The target is an ArsR family transcriptional regulator from a Candidatus Bathyarchaeota archaeon. The site combines its N-terminal segment with a helical stretch bearing both charged and nonpolar side chains. The binder is a nanobody, numbered sequentially along its chain.

Target sequence: MKLRLVASSILDILEREGAGEEEEIYKQIQRLHGDIDRRMFEELLMCLEIQGLIRVSDLSRDRRRIEPVRSEGWGSSSEI

Starting nanobody: EVQLVESGGGLVQAGGSLRLSCVASGISISGRIMAWYRQPPGNERDWVATILPRSTDYADSVKGRFTVSRDNAKNTLYLQMNSLEPEDTATYYCWDAWDDIWGQGTLVTVSS

Predicted complex (target, then binder):
Amino acid sequence: MKLRLVASSILDILEREGAGEEEEIYKQIQRLHGDIDRRMFEELLMCLEIQGLIRVSDLSRDRRRIEPVRSEGWGSSSEI
Amino acid sequence: EVQLVESGGGLVQAGGSLRLSCVASGISISGRIMAWYRQPPGNERDWVATILPRSTDYADSVKGRFTVSRDNAKNTLYLQMNSLEPEDTATYYCWDAWDDIWGQGTLVTVSS
Repeated sequence: MKLRLVASSILDILEREGAGEEEEIYKQIQRLHGDIDRRMFEELLMCLEIQGLIRVSDLSRDRRRIEPVRSEGWGSSSEI
Repeated sequence: EVQLVESGGGLVQAGGSLRLSCVASGISISGRIMAWYRQPPGNERDWVATILPRSTDYADSVKGRFTVSRDNAKNTLYLQMNSLEPEDTATYYCWDAWDDIWGQGTLVTVSS
């Protein structure tokens, strides 16, 4: 299985819904791609964060928010 | 296009050490989930080790003897193999989980 497809699904969810709670996004990904284990999902988020495609922030001790990194400024262009 | 090229295989005595390299082109390996697999002669391909953004995992049979690492500046994944045993004889493959890409493999033969 290509993890790029799972990553694309994460980014598609964020584009449609905006920021979301980590747990909610994880559940959606499990429905789309089968039983991806939680550790692998967390590492995949780290991949996306390192690439600058998402930001992860704390809502509380046990809840995290995932948001897309949008194009900056006015007249933005797509990142390659 | 993504290409992975393994090297560093060869003939080594039991108890010896060997370091395999996997040079990637077409992508940066930084922060990617990548792995080493091996295929013993006449057998199926077995998982050896995975490198993740913040961690590594190893098959029980190689734990403590093998170390996976990467050098982002050289765009190269490594497998350091110590205390080699004849059972480690196999063709070793580098794998990129992101695009499901395999290298062509490098043969390691461990003689007793």

All structures and outcomes here are computed, and none has been confirmed by experiment. Substitutions are always in the binder, and each design is compared with the working design, the best so far.

In the starting model, the binder's CDR1 touches target Leu3 and Cys47, CDR2 lies along target Arg39 to Cys47, and CDR3 hydrogen-bonds to the target's N-terminal backbone.

## Design 1

Introducing isoleucine in place of Pro53 and phenylalanine in place of Trp98 gives no clear shift in predicted binding. Ile53 reaches target Ile50 and hydrogen-bonds to Glu43 through a backbone NH that proline lacks. However, the pose moves: Phe98 leaves the target's Leu3 and Arg4 for Cys47, Leu48 and Gln51, and CDR3 loses its backbone pairing and salt bridge. Gains and losses may cancel, and the starting sequence remains the working design.

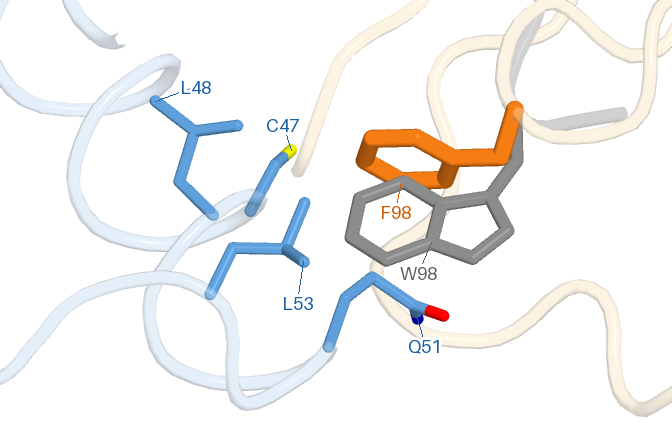
Phenylalanine (orange) in place of Trp98 (gray, overlaid on the new pose), with target Cys47, Leu48 and Gln51 in blue. Each close-up shows one of several predicted models, with close polar atoms joined by dashes; the text follows the consensus of the predictions, so the two can differ.

## Design 2

Alanine in place of Asp57, with histidine in place of Asp99, appears to impair predicted binding. The aspartates form salt bridges with target Arg39 and Arg4, respectively. Neither replacement is negatively charged, which may explain why the variant has no reliable placement.

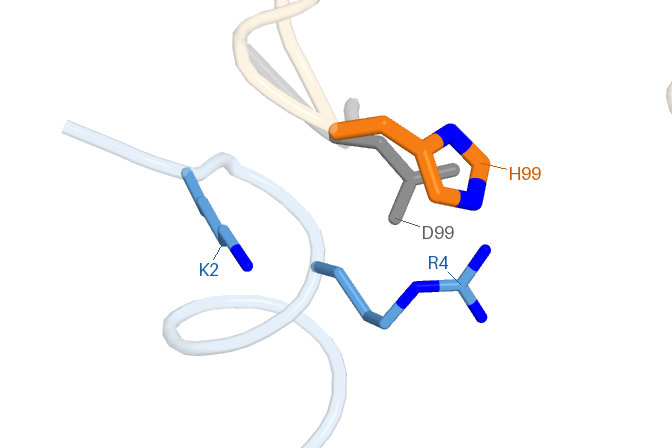
Histidine in place of Asp99, overlaid on the earlier pose near target Lys2 and Arg4.

## Design 3

Consider proline in place of Leu52 and phenylalanine in place of Trp98: the pair hurts predicted binding. Leu52 ordinarily rests against target Met40 and Glu43, while Trp98 covers Leu3, Arg4, Ala7 and Leu44. The variant's pose is uncertain. Since design 1 accommodates Phe98, suspicion falls on the short, rigid proline, although the backgrounds differ.

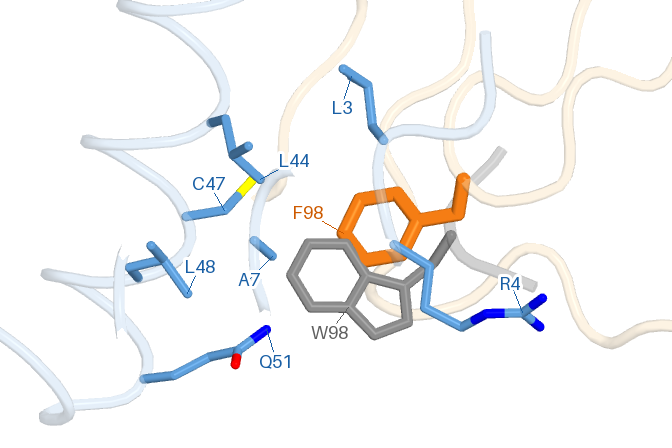
Phenylalanine in place of Trp98, with target Leu3, Arg4, Ala7 and Leu44.

## Design 4

Introducing serine in place of Gly31 and aspartate in place of Arg54 brings a decline in predicted binding. Gly31 only grazes target Cys47 and Ile50, whereas Arg54 lies against Met46 and bonds to Glu43 through its backbone. No dependable pose emerges, possibly because Asp54 brings negative charge near target Glu42 and Glu43.

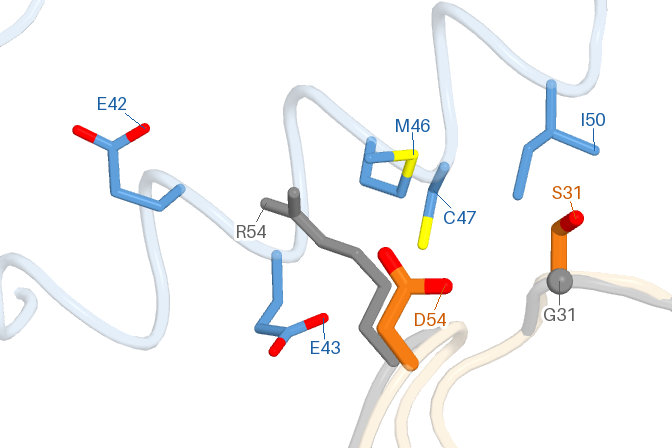
Aspartate in place of Arg54 and serine in place of Gly31, overlaid on the earlier pose by target Glu42, Glu43 and Met46.

## Design 5

Methionine in place of Gly31, with histidine in place of Pro53, appears to weaken modelled binding. Both original residues are compact and lie near target Cys47. Larger side chains may crowd that helix face, but the variant cannot be positioned well enough to tell.

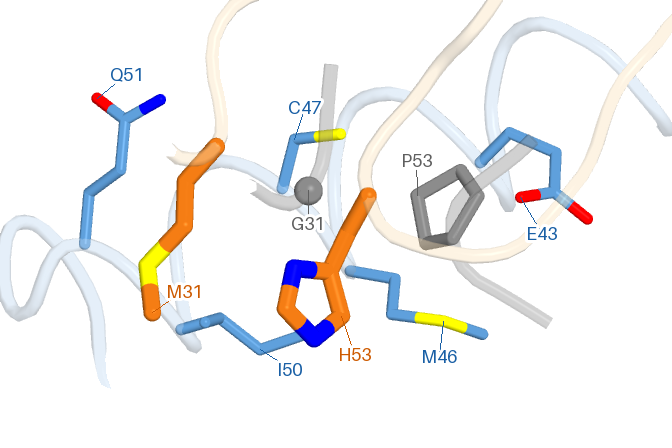
Histidine in place of Pro53 and methionine in place of Gly31, with target Met46, Cys47 and Ile50.

## Design 6

Take isoleucine in place of Pro53 and tryptophan in place of Asp100: together they greatly help predicted binding. Ile53 again adds a backbone hydrogen bond to target Glu43 and extends nonpolar packing from Met46 and Cys47 to Ile50. Trp100 lays its broad ring against target Met1 and Lys2, which the aspartate only brushes.

Elsewhere, binder Gly31 gains a backbone bond to target Gln51, and binder Trp98 adds contact with target Cys47 and Leu48. The benefit cannot be assigned to either substitution alone, and both enter the working design.

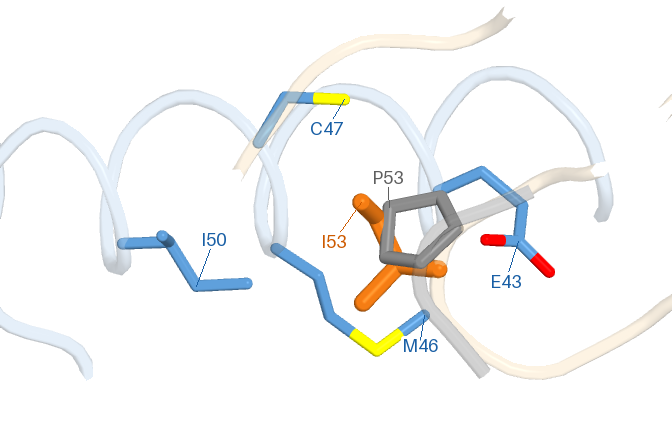
Isoleucine in place of Pro53, with target Glu43, Met46, Cys47 and Ile50.

## Design 7

Introducing glycine in place of Ser30 and proline in place of Ile33 lowers predicted binding. Position 30 loses its faint touch on target Ile50, while Pro33 keeps isoleucine's contacts with Leu3 and Cys47. The more telling change may be in CDR3, where binder Ala97 loses its backbone pairing with target Leu3, and both Ala97 and Trp98 stop packing against that leucine. Design 6 is retained.

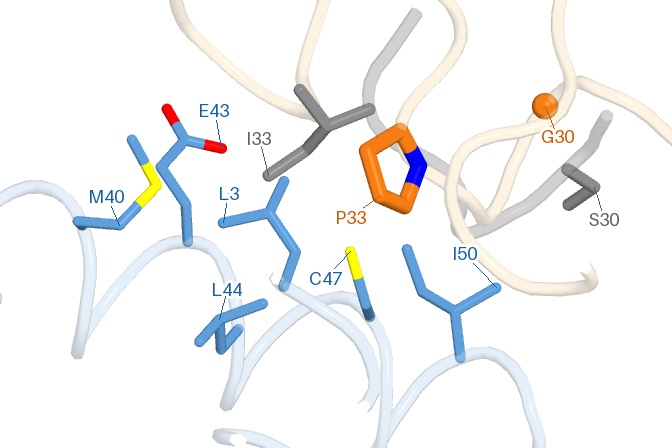
Proline in place of Ile33 and glycine in place of Ser30, with target Leu3, Cys47 and Ile50.

## Design 8

Alanine in place of Gly31, with valine in place of Ile53, appears to impair predicted binding severely. Ala31 trades the backbone bond to target Gln51 for contact with Ile50. Valine, one carbon shorter than isoleucine, keeps the bond to target Glu43 but no longer reaches Ile50, and binder Trp98 loses target Leu48. Reduced packing at position 53 is a plausible but unisolated cause.

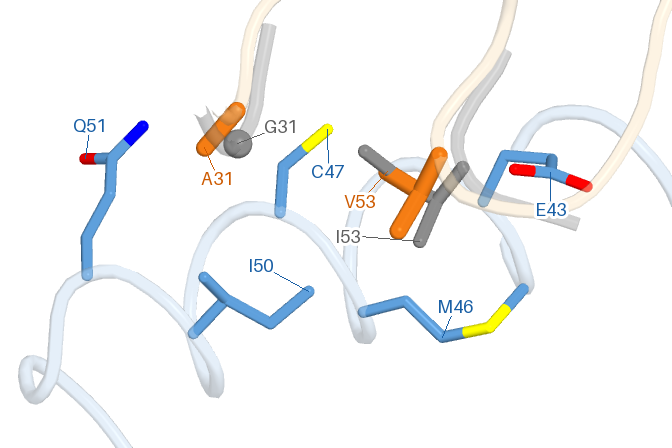
Valine in place of Ile53 and alanine in place of Gly31, with target Met46, Ile50 and Gln51.

## Design 9

Consider threonine in place of Ser28 and isoleucine in place of Leu52: they hurt predicted binding badly. In the working design, Ser28 touches the target's terminal Ile80 and Leu52 meets Met40 and Glu43. Both replacements branch next to the backbone, which may spoil the fit, and the variant's position is unresolved.

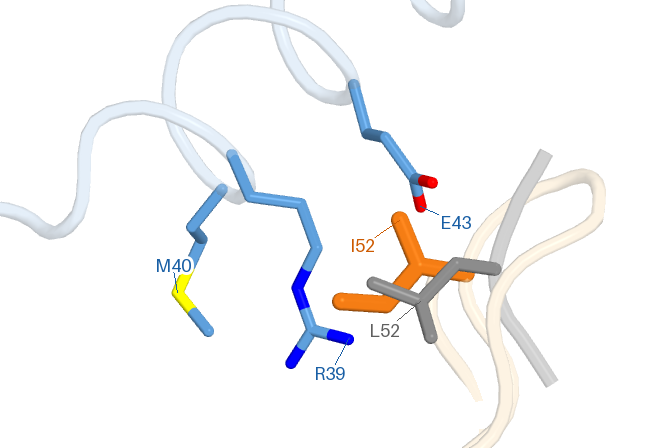
Isoleucine in place of Leu52, with target Arg39, Met40 and Glu43.

## Design 10

Introducing asparagine in place of Gly31 and lysine in place of Arg54 produces a steep decline in predicted binding. The original residues make backbone bonds to target Gln51 and Glu43, and no trustworthy pose replaces that arrangement. Lysine preserves the positive charge, so either asparagine is too bulky or arginine's shape against target Met46 may matter.

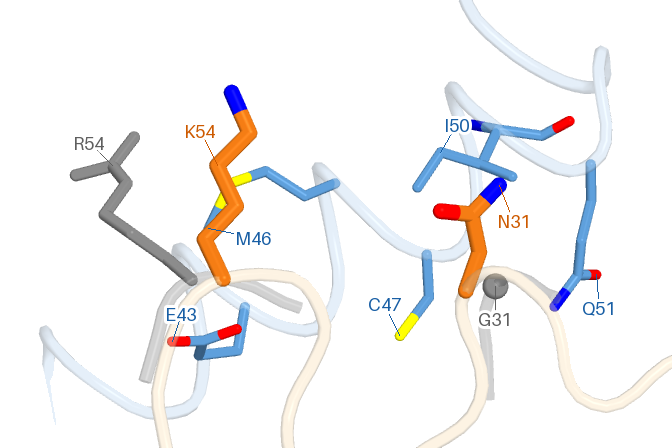
Lysine in place of Arg54 and asparagine in place of Gly31, overlaid on the earlier pose by target Glu43, Met46 and Gln51.

## Design 11

Histidine in place of Leu52, with leucine in place of Ile53, appears to weaken modelled binding greatly. The original pair covers the target helix from Met40 to Ile50. A polar ring and a differently branched chain may match that surface poorly, though the variant lacks a credible pose to show it.

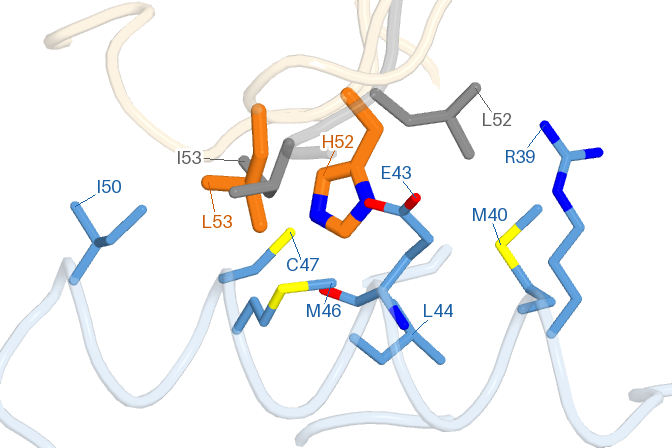
Leucine in place of Ile53 and histidine in place of Leu52, overlaid on the earlier pose by target Met40, Met46 and Ile50.

## Design 12

Take tyrosine in place of Ser28 and histidine in place of Leu52: predicted binding suffers heavily. Rings replace the side chains touching target Ile80 and Met40, and placement is again uncertain. His52 is shared with design 11, which suggests, without proving, that it contributes to both declines.

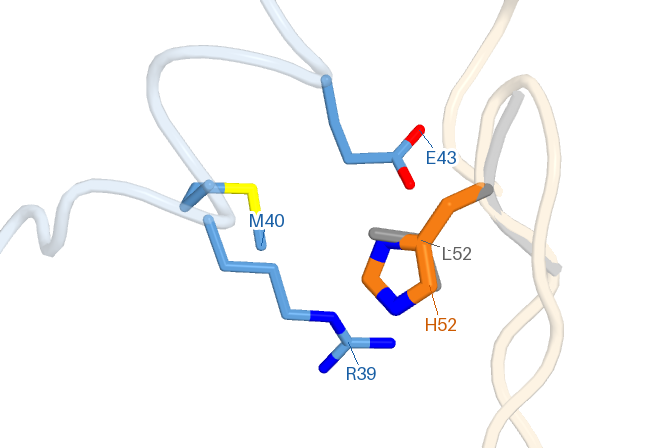
Histidine in place of Leu52, overlaid on the earlier pose by target Arg39, Met40 and Glu43.

## Design 13

Introducing glycine in place of Ser30 and alanine in place of Gly31 improves predicted binding. Gly30, like the serine, only skims target Ile50. Ala31 gives up the backbone bond to target Gln51 but sets its methyl group against Ile50 and Gln51. Binder Trp100 gains a hydrogen bond to the backbone of target Met1, while Trp98 loses target Leu48.

Both substitutions join the working design. Each appears earlier in an unfavorable pair, so partners matter; here glycine may restore flexibility that alanine removes.

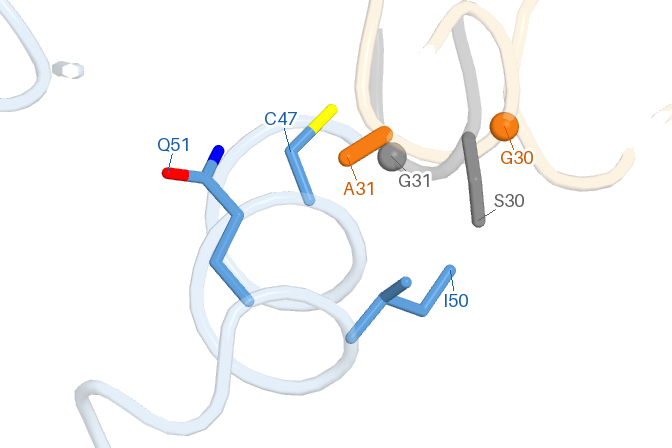
Alanine in place of Gly31 and glycine in place of Ser30, with target Cys47, Ile50 and Gln51.

## Design 14

Asparagine in place of Leu52, with methionine in place of Asp57, appears to impair predicted binding sharply. The pair removes a nonpolar partner for target Met40 and the charge that pairs with Arg39. Either loss could explain why no convincing pose is found.

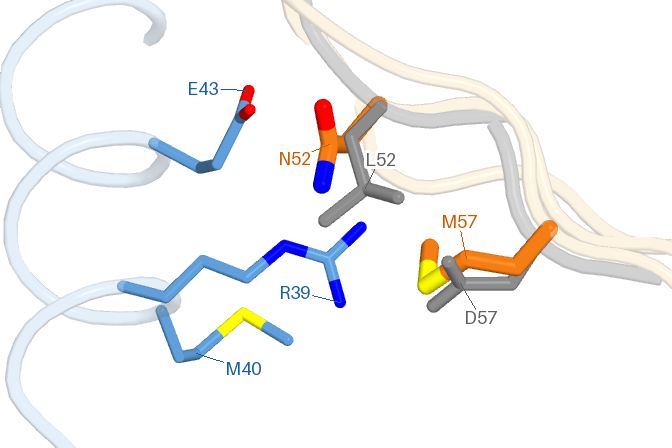
Asparagine in place of Leu52 and methionine in place of Asp57, overlaid on the earlier pose by target Arg39, Met40 and Glu43.

## Design 15

Consider isoleucine in place of Gly26 and leucine in place of Asp99: they greatly hurt predicted binding. Gly26 has no stable target contact, whereas Asp99 both packs against and forms a salt bridge with target Arg4. The variant has no settled pose. Lost charge pairing is a likely reason, as in design 2, although replacing glycine could also distort CDR1.

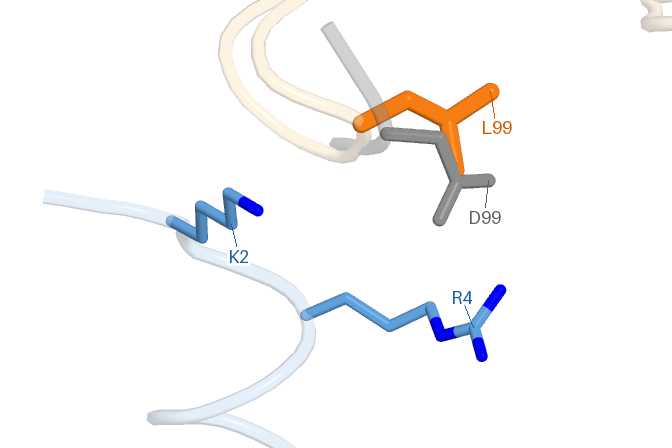
Leucine in place of Asp99, overlaid near target Lys2 and Arg4.

## Design 16

Introducing proline in place of Ile33 and isoleucine in place of Trp95 improves predicted binding. Pro33 keeps the contacts with target Leu3 and Cys47, and neither residue at position 95 steadily touches the target. Binder Ala31 exchanges its packing for a backbone bond to target Gln51, Ser55 adds one to Glu43, and Trp98 regains Leu48.

Binder Ala97 stops packing against target Leu3 but, unlike in design 7, keeps its backbone pairing. The substituted residues' own contacts do not explain the gain, which may come from loop repositioning. Both are kept.

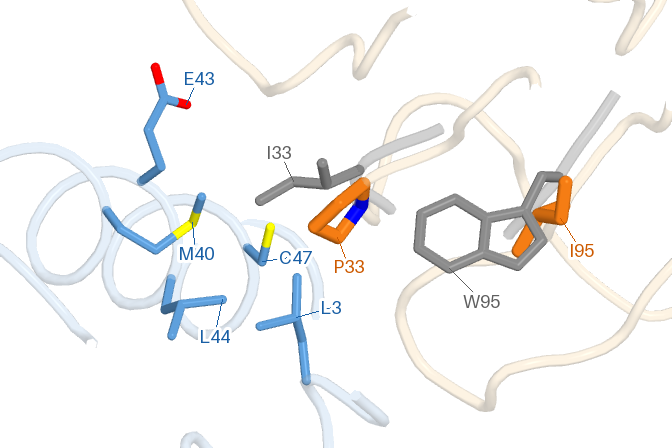
Proline in place of Ile33 and isoleucine in place of Trp95, with target Leu3, Leu44 and Cys47.

## What the predictions favor

Design 16 is the best overall, with a confidently modelled interface and far better predicted binding than the start. It carries Gly30, Ala31, Pro33, Ile53, Ile95 and Trp100.

Final nanobody: EVQLVESGGGLVQAGGSLRLSCVASGISIGARPMAWYRQPPGNERDWVATILIRSTDYADSVKGRFTVSRDNAKNTLYLQMNSLEPEDTATYYCIDAWDWIWGQGTLVTVSS

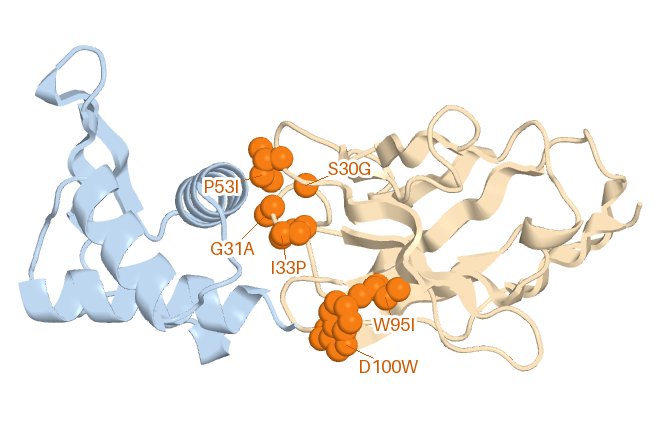
The final complex, with the target pale blue, the binder pale orange and the substituted side chains as orange spheres.

The predictions favor a nonpolar center flanked by charge pairs. In CDR3, binder Ala97 and Trp98 pair with the target's N-terminal backbone, Trp98 spans target Leu3, Leu44 and neighboring residues, and another large ring at position 100 covers target Met1 and Lys2. In CDR2, the preferred residues are Leu52 against target Met40, Ile53 reaching target Ile50, and Arg54 against target Met46, with the loop's backbone and Ser55 bonding to target Glu43. Aspartates at binder positions 57 and 99 complement target Arg39 and Arg4.

In CDR1, the models favor small residues at 30 and 31, and Pro33 only in the setting of design 16. They argue against replacing Leu52 or Arg54, shortening Ile53, removing either aspartate, or going beyond alanine at 31. Because every substitution comes paired with another, these preferences remain inferences from combinations.